A phenylalanine on a loop of the target, touched by two helices of the binder, was the landmark of this site. Our target was a DUF2059 domain-containing protein from an unclassified Lysobacter, possibly just one domain of it: MLQDIIKTGGAALLSIALSCPAWAAGAPPASQTAKAMASAYVADFKDMLRDQEDISPPERACIERIPDTAVLDAMQDVIAATLNPNELDQLERFYASPEGQRVFAIYRRWGDKENPPSDAELEEILPLIKSKTQTKLFDATSFQSLGSIKVMDAFYPVLARCSLSG

We began with a three-helix minibinder of 76 residues: MYKGFKKDLEKLVKFLVELLKRMGVDVTEEEVRKKAYEDAFKAYEVLKDSGLTPNDIRKFLLADAEIQTVVYFVNR

Backbone model:
Amino acid sequence: MLQDIIKTGGAALLSIALSCPAWAAGAPPASQTAKAMASAYVADFKDMLRDQEDISPPERACIERIPDTAVLDAMQDVIAATLNPNELDQLERFYASPEGQRVFAIYRRWGDKENPPSDAELEEILPLIKSKTQTKLFDATSFQSLGSIKVMDAFYPVLARCSLSG
Amino acid sequence: MYKGFKKDLEKLVKFLVELLKRMGVDVTEEEVRKKAYEDAFKAYEVLKDSGLTPNDIRKFLLADAEIQTVVYFVNR
């Protein structure tokens, strides 16, 4: 039993090592899906902090400077580990499309009190986000999931640097 | 939970109800509150052992809830 599990795990590791020359040459380009999700994550975080009264002006300014790519690699890893190939292809075709790019642009403004999405924009995107695959994507990247821990681990060092700026 | 958690979460609930109704999604405040509190408690269970300060946990608990909850109710 344990020997069979170890042998299977070992074979999987060797296959991964042999099929991953990109590790030696650098990380692959980020998907449009990961870009959308990482950007939305950082934007929502900034929007929630704008309402918090106990954030000092220097900390707030530091957080506002965090790039929307801060969790991109972690987000890409979570998405790739959670969704099957057909779901990944579906999402990538969507987020690379004009409609998906528009949904992505609206996601960045979801909690923006200075420039919120209009009623017309919300009505436009409603049918575009009606998808079991979209639900699965957001569940995988939310704080309720183990994937969110990986995203948080990537984000926390960036955030912690801002907390020390005071 | 942290001090002020209920206050923060009630602000979020009011925001989400208004947003969902603007989108034409038929929801009650109680449905949205139930989902938001359940999600926040699940997230807290993950974050409480993380080594984060209570203030950092607060920052994470509310950041993700807006879009995920909207997508949930749109697709239920």

Every structure was computed, and each substitution's effect was inferred from how the predicted interface was rated, with nothing measured.

The first mutant, Leu62→Met in the binder's third helix, came out level with the start in the prediction. Both side chains lay against the target's Met48, so either hydrophobic shape seemed acceptable. The start remained the current lead.

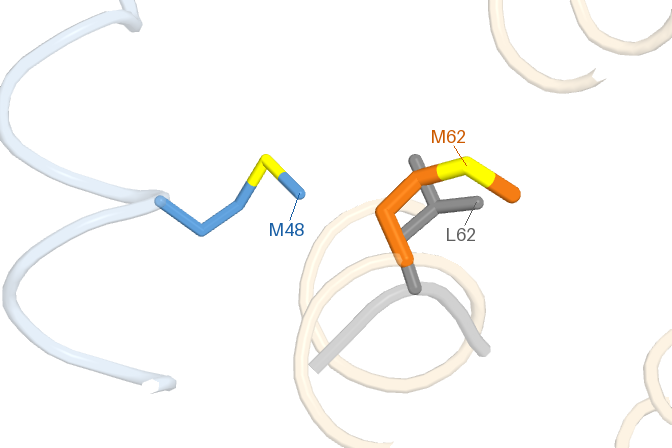
Leu62→Met, with the old side chain in gray, the new one in orange and the target's Met48 in blue. Dashes in these pictures mark polar contacts in a single prediction; the discussion ignores those that don't recur across predictions.

Leu52→Met/Arg58→Gln also finished about even and was set aside. In a binder loop, methionine kept leucine's contact with the target's Tyr156 and reached its Met152, while glutamine gave up arginine's salt bridge to target Asp54. A gain may have offset a loss, or neither may have mattered much.

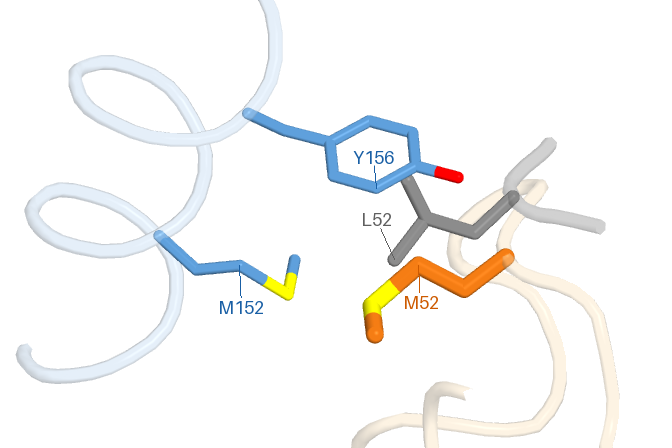
Leu52→Met beside the target's Met152 and Tyr156.

Asp39→Val, in the second helix, came out far ahead in the prediction and became the current lead. Aspartate had hydrogen-bonded to the target's Gln144, which valine only grazed. Elsewhere, though, the binder's Val46 and Leu47 now met Phe143, that landmark on the target's loop, and binder Glu66 gained a hydrogen bond to target Trp110, while binder Asn75 lost some hydrogen bonding. Perhaps removing a charge that was costly to shield from water let the helix settle against the loop.

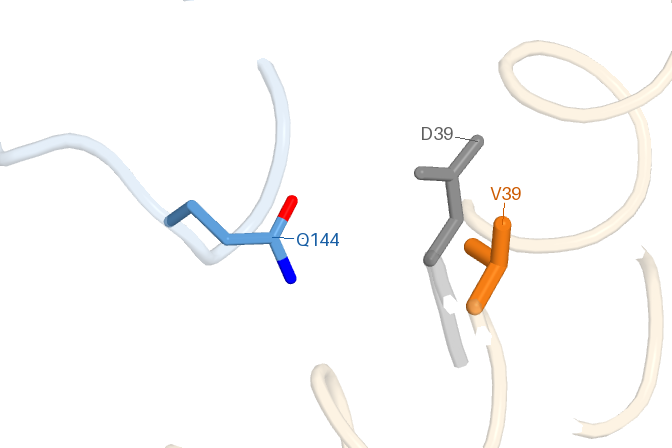
Asp39→Val with the target's Gln144.

With Lys42→Thr/Asp64→Thr, the design fell far behind, and the binder could no longer be placed reliably. Lysine had rested against the target's Gln144, while aspartate had touched its Ser142 and hydrogen-bonded to its Phe143 backbone. Both substitutions could have disturbed the hold on that loop, and threonine is a poor helix former, but we could not divide the blame.

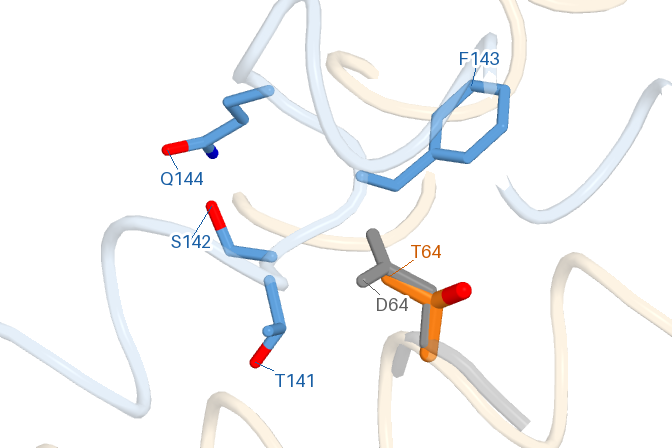
Asp64→Thr near the target's Thr141, Ser142, Phe143 and Gln144.

Next came Asp56→Glu, which landed far behind the current lead. Aspartate, early in the third helix, had hydrogen-bonded to the target's Tyr156. Glutamate carries the same charge on a slightly longer arm, and with no dependable model of the complex, the contacts did not explain so large a drop.

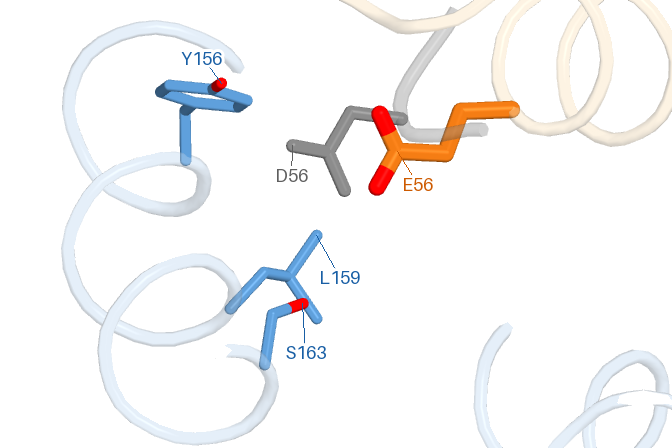
Asp56→Glu with the target's Tyr156, Leu159 and Ser163.

The prediction put Asp8→Met/Lys59→Arg far behind as well, leaving the binding arrangement uncertain. The binder's Asp8 had made no consistent contact, whereas its Lys59 had lain against the target's Phe45 and Leu49 and formed a salt bridge with target Glu59. Arginine's larger head may have crowded that patch, although an effect of position 8 could not be excluded.

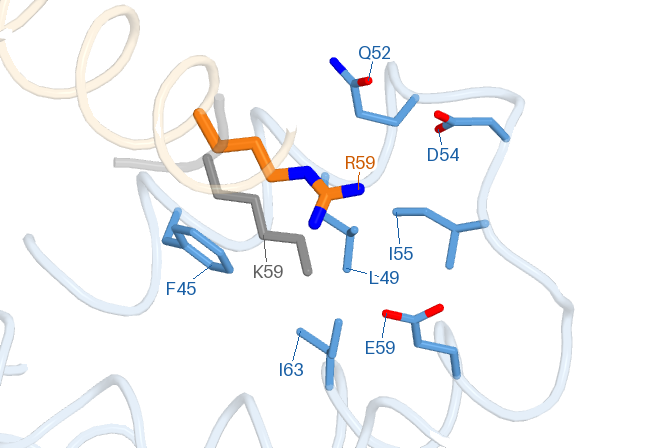
Lys59→Arg among target residues including Phe45, Leu49 and Glu59.

Phe15→Trp/Ile67→Tyr trailed by a wide margin and gave no trustworthy complex. In the first helix, phenylalanine had touched the target's Trp110 and Gly111; in the third, isoleucine had met the target's Tyr107 and Phe138. Both substitutions enlarged side chains that were already in contact, so either might have overfilled its space.

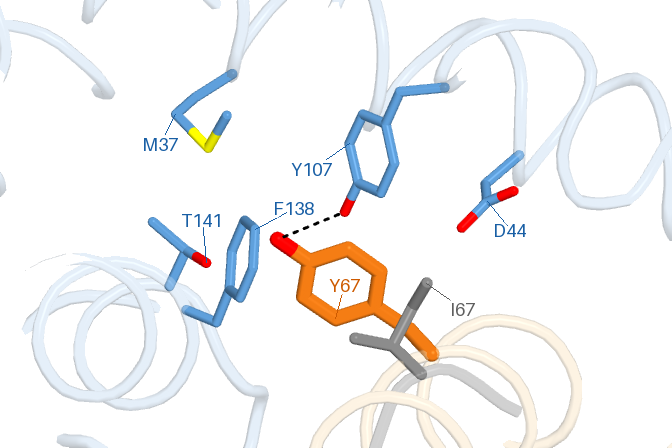
Ile67→Tyr with target residues including Asp44, Tyr107 and Phe138.

Lys59→Tyr, on its own, came out behind in the prediction. Tyrosine retained the contacts with the target's Phe45 and Leu49 but lost the salt bridge to its Glu59. Charge and shape had changed together, so the lost bridge was not necessarily the cause; a bulky ring may simply have fitted poorly.

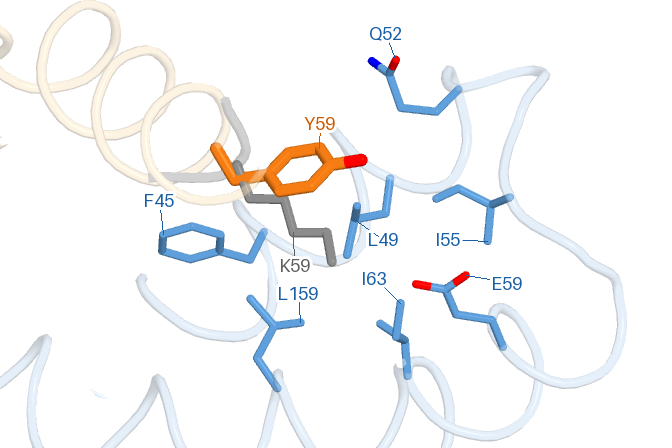
Lys59→Tyr with nearby target residues, including Phe45, Leu49 and Glu59.

Arg58→Lys/Gln68→Met moved ahead, and both substitutions joined Val39 in the current lead. Lysine preserved the salt bridge to the target's Asp54 and added a hydrogen bond to its Gln52. Glutamine had hydrogen-bonded to the backbone of target Phe138 and touched target Ser142, whereas methionine nestled against both of these and the neighboring Asp139. A flexible, nonpolar chain plausibly suited that surface, though neither substitution was tested alone.

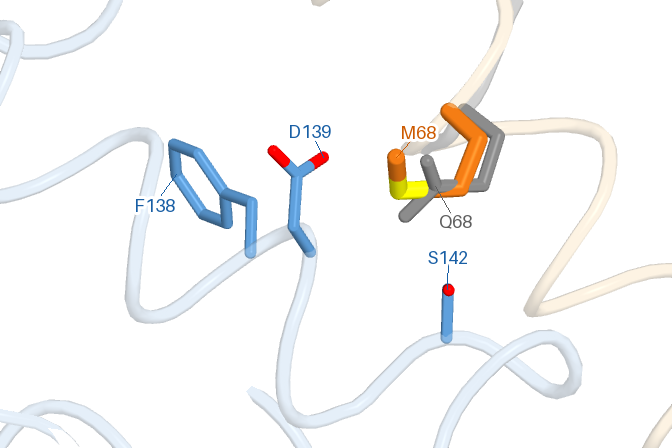
Gln68→Met beside the target's Phe138, Asp139 and Ser142.

Over in the first helix, Arg22→Met dropped far behind this new lead, with no reliable placement on the target. Arginine had made a salt bridge to the target's Asp119, a hydrogen bond to its Pro117 backbone and a contact with its Leu122. Methionine can mimic only arginine's nonpolar stem, which suggested that the charged tip mattered.

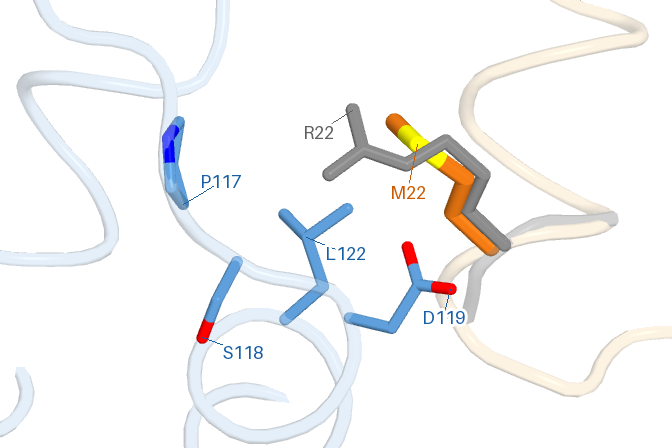
Arg22→Met, laid onto the earlier design's pose, with the target's Pro117, Ser118, Asp119 and Leu122.

Met23→Leu/Leu62→Lys likewise ended far behind, its docking unresolved. The binder's Met23 had reached the target's Leu122, Ile125 and Leu126, and binder Leu62 had covered target Met48. A branched leucine might have fitted the first hydrophobic patch badly, or lysine's charge might have been unwelcome at the second.

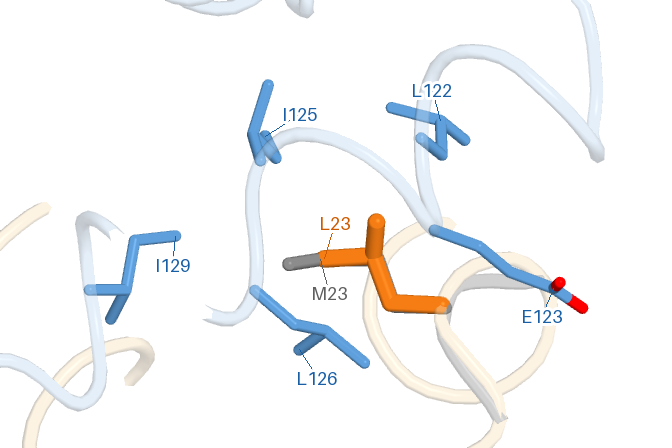
Met23→Leu, overlaid on the earlier design's pose, near target residues including Leu122, Ile125 and Leu126.

Met68→Glu came out behind the current lead. Glutamate still touched the target's Ser142 but lost methionine's contacts with its Phe138 and Asp139, and the binder's Asp64 slipped off target Ser142. A negative charge was probably a poor partner for an aromatic ring and another carboxylate.

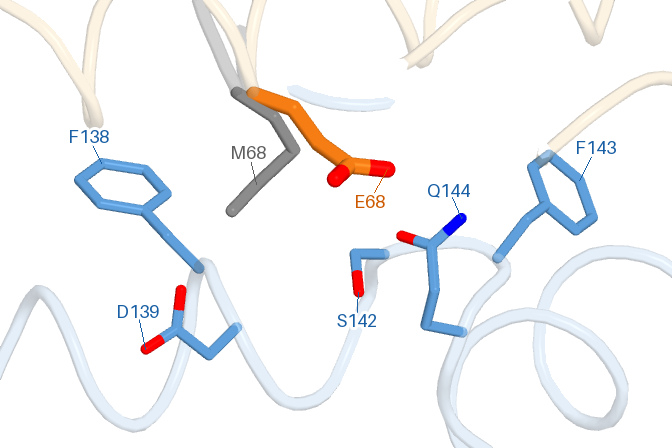
Met68→Glu with the target's Phe138, Asp139, Ser142, Phe143 and Gln144.

For Arg22→Trp, the result was a mutant far behind in the prediction, without a credible bound arrangement. Tryptophan offers plenty of surface but cannot reproduce arginine's salt bridge to the target's Asp119. With a flexible and an aromatic replacement both faring badly, nonpolar contact alone appeared insufficient here.

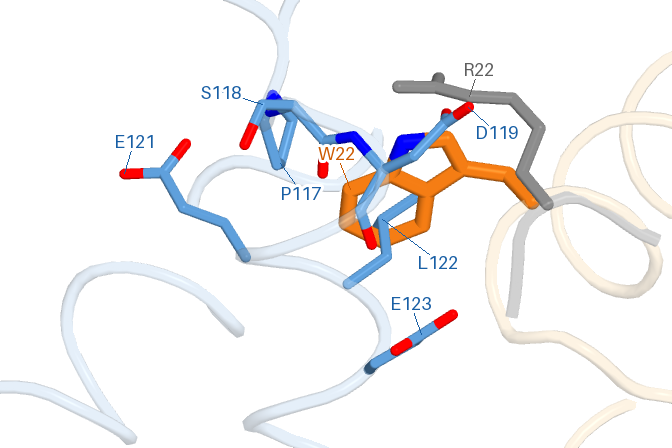
Arg22→Trp, placed on the earlier design's pose, with target residues including Pro117, Asp119 and Leu122.

Asp56→Glu then returned, now alongside Lys58 and Met68 in the binder, and ran level with the current lead. Glutamate lost the hydrogen bond to the target's Tyr156 and merely brushed that residue and target Phe45. It was not kept, but notice how differently the same substitution had fared earlier: its cost apparently depended on the surrounding sequence.

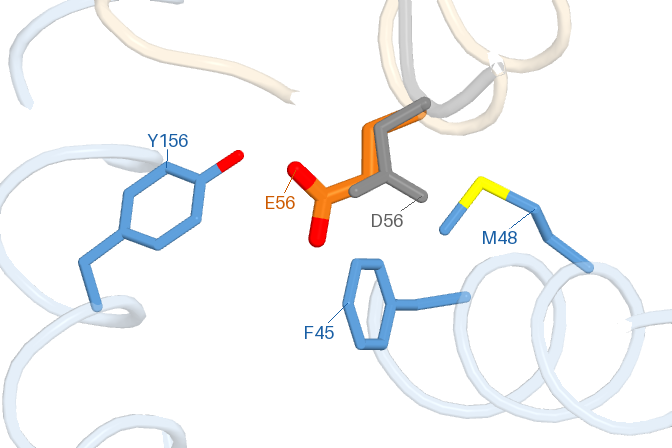
Asp56→Glu, with the old binder laid onto the new pose, beside the target's Phe45, Met48 and Tyr156.

Lys59→Ala pulled far ahead in the prediction and became the current lead. Lysine had touched the target's Leu49 and paired with its Glu59; alanine gave up that salt bridge and sat against the target's Phe45, Met48 and Leu49. The backbones of the binder's Val39 and Asn55 gained hydrogen bonds to target Gln144 and Gln52, respectively, while binder Asp56 left target Tyr156. Recall the arginine and tyrosine tried here: a small side chain probably let the helix approach a hydrophobic patch from which larger ones held it away.

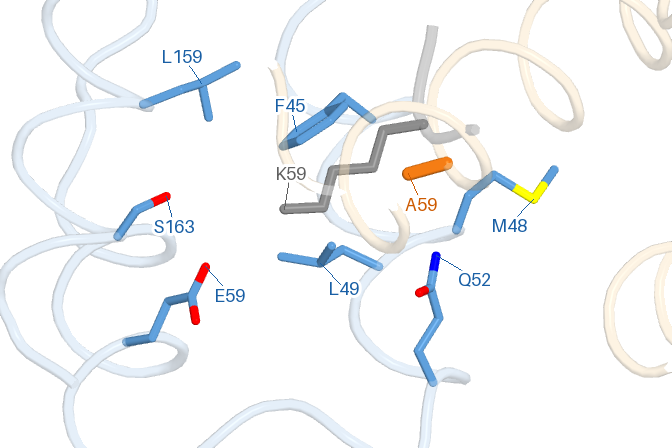
Lys59→Ala among target residues including Phe45, Met48, Leu49 and Glu59.

One helical turn away, Asn55→Leu fell behind and was not kept. Asparagine had touched the target's Gln52 and Ile55, with a hydrogen bond from its backbone to the former; leucine retained only the contact with Ile55. Since leucine has the same backbone groups, the loss suggested a shift in how the helix sat.

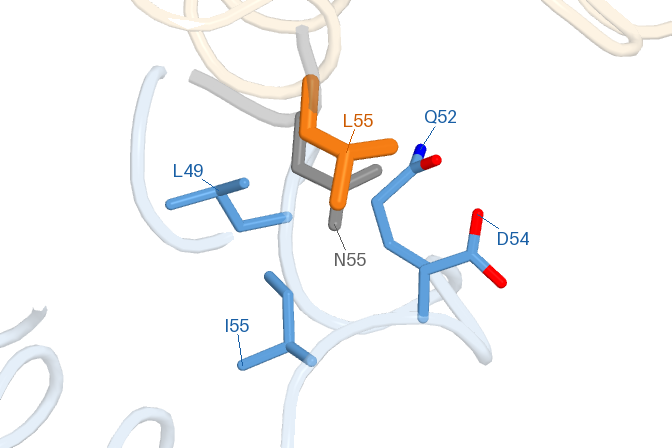
Asn55→Leu with the target's Leu49, Gln52, Asp54 and Ile55.

The best design overall therefore carried Asp39→Val/Arg58→Lys/Lys59→Ala/Gln68→Met. It came out far ahead of the start, with a confidently predicted interface, and its sequence was: MYKGFKKDLEKLVKFLVELLKRMGVDVTEEEVRKKAYEVAFKAYEVLKDSGLTPNDIKAFLLADAEIMTVVYFVNR

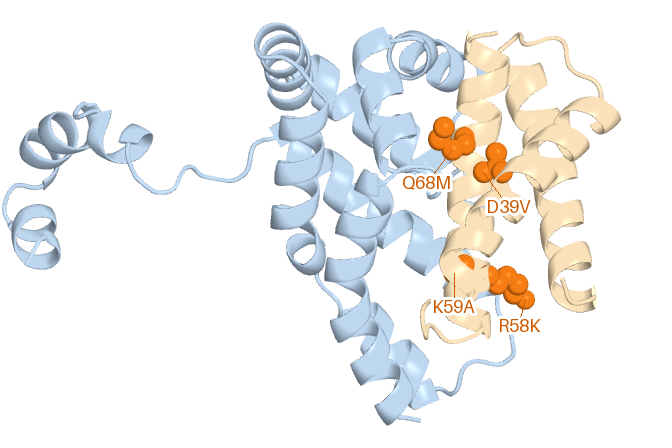
The final complex, with the target in pale blue, the binder in pale orange and side chains that differ from the start as orange spheres.

So what did this target want? The predictions favored a largely hydrophobic third helix. The binder's Phe60, never varied, sat among target residues including Phe45, Phe143 and Phe155, while its Ile67, Val70 and Val71 together covered the target's Trp110 and Phe138. From the second helix, the binder's Ala43, Val46 and Leu47 gathered around target Phe143.

Around that core, the predictions favored a binder with valine over aspartate at 39, a small alanine at 59 and methionine at 68, tested together with lysine at 58. They also favored keeping arginine at 22, opposite the target's Asp119, and asparagine at 55, while leucine or methionine served at 62. They counted against bulk at 59, a negative charge at 68 and nonpolar replacements at 22 or 55. Less certainly, because the substitutions came in pairs, they discouraged threonine at 42 and 64, larger side chains at 15 and 67, and leucine at 23 with lysine at 62.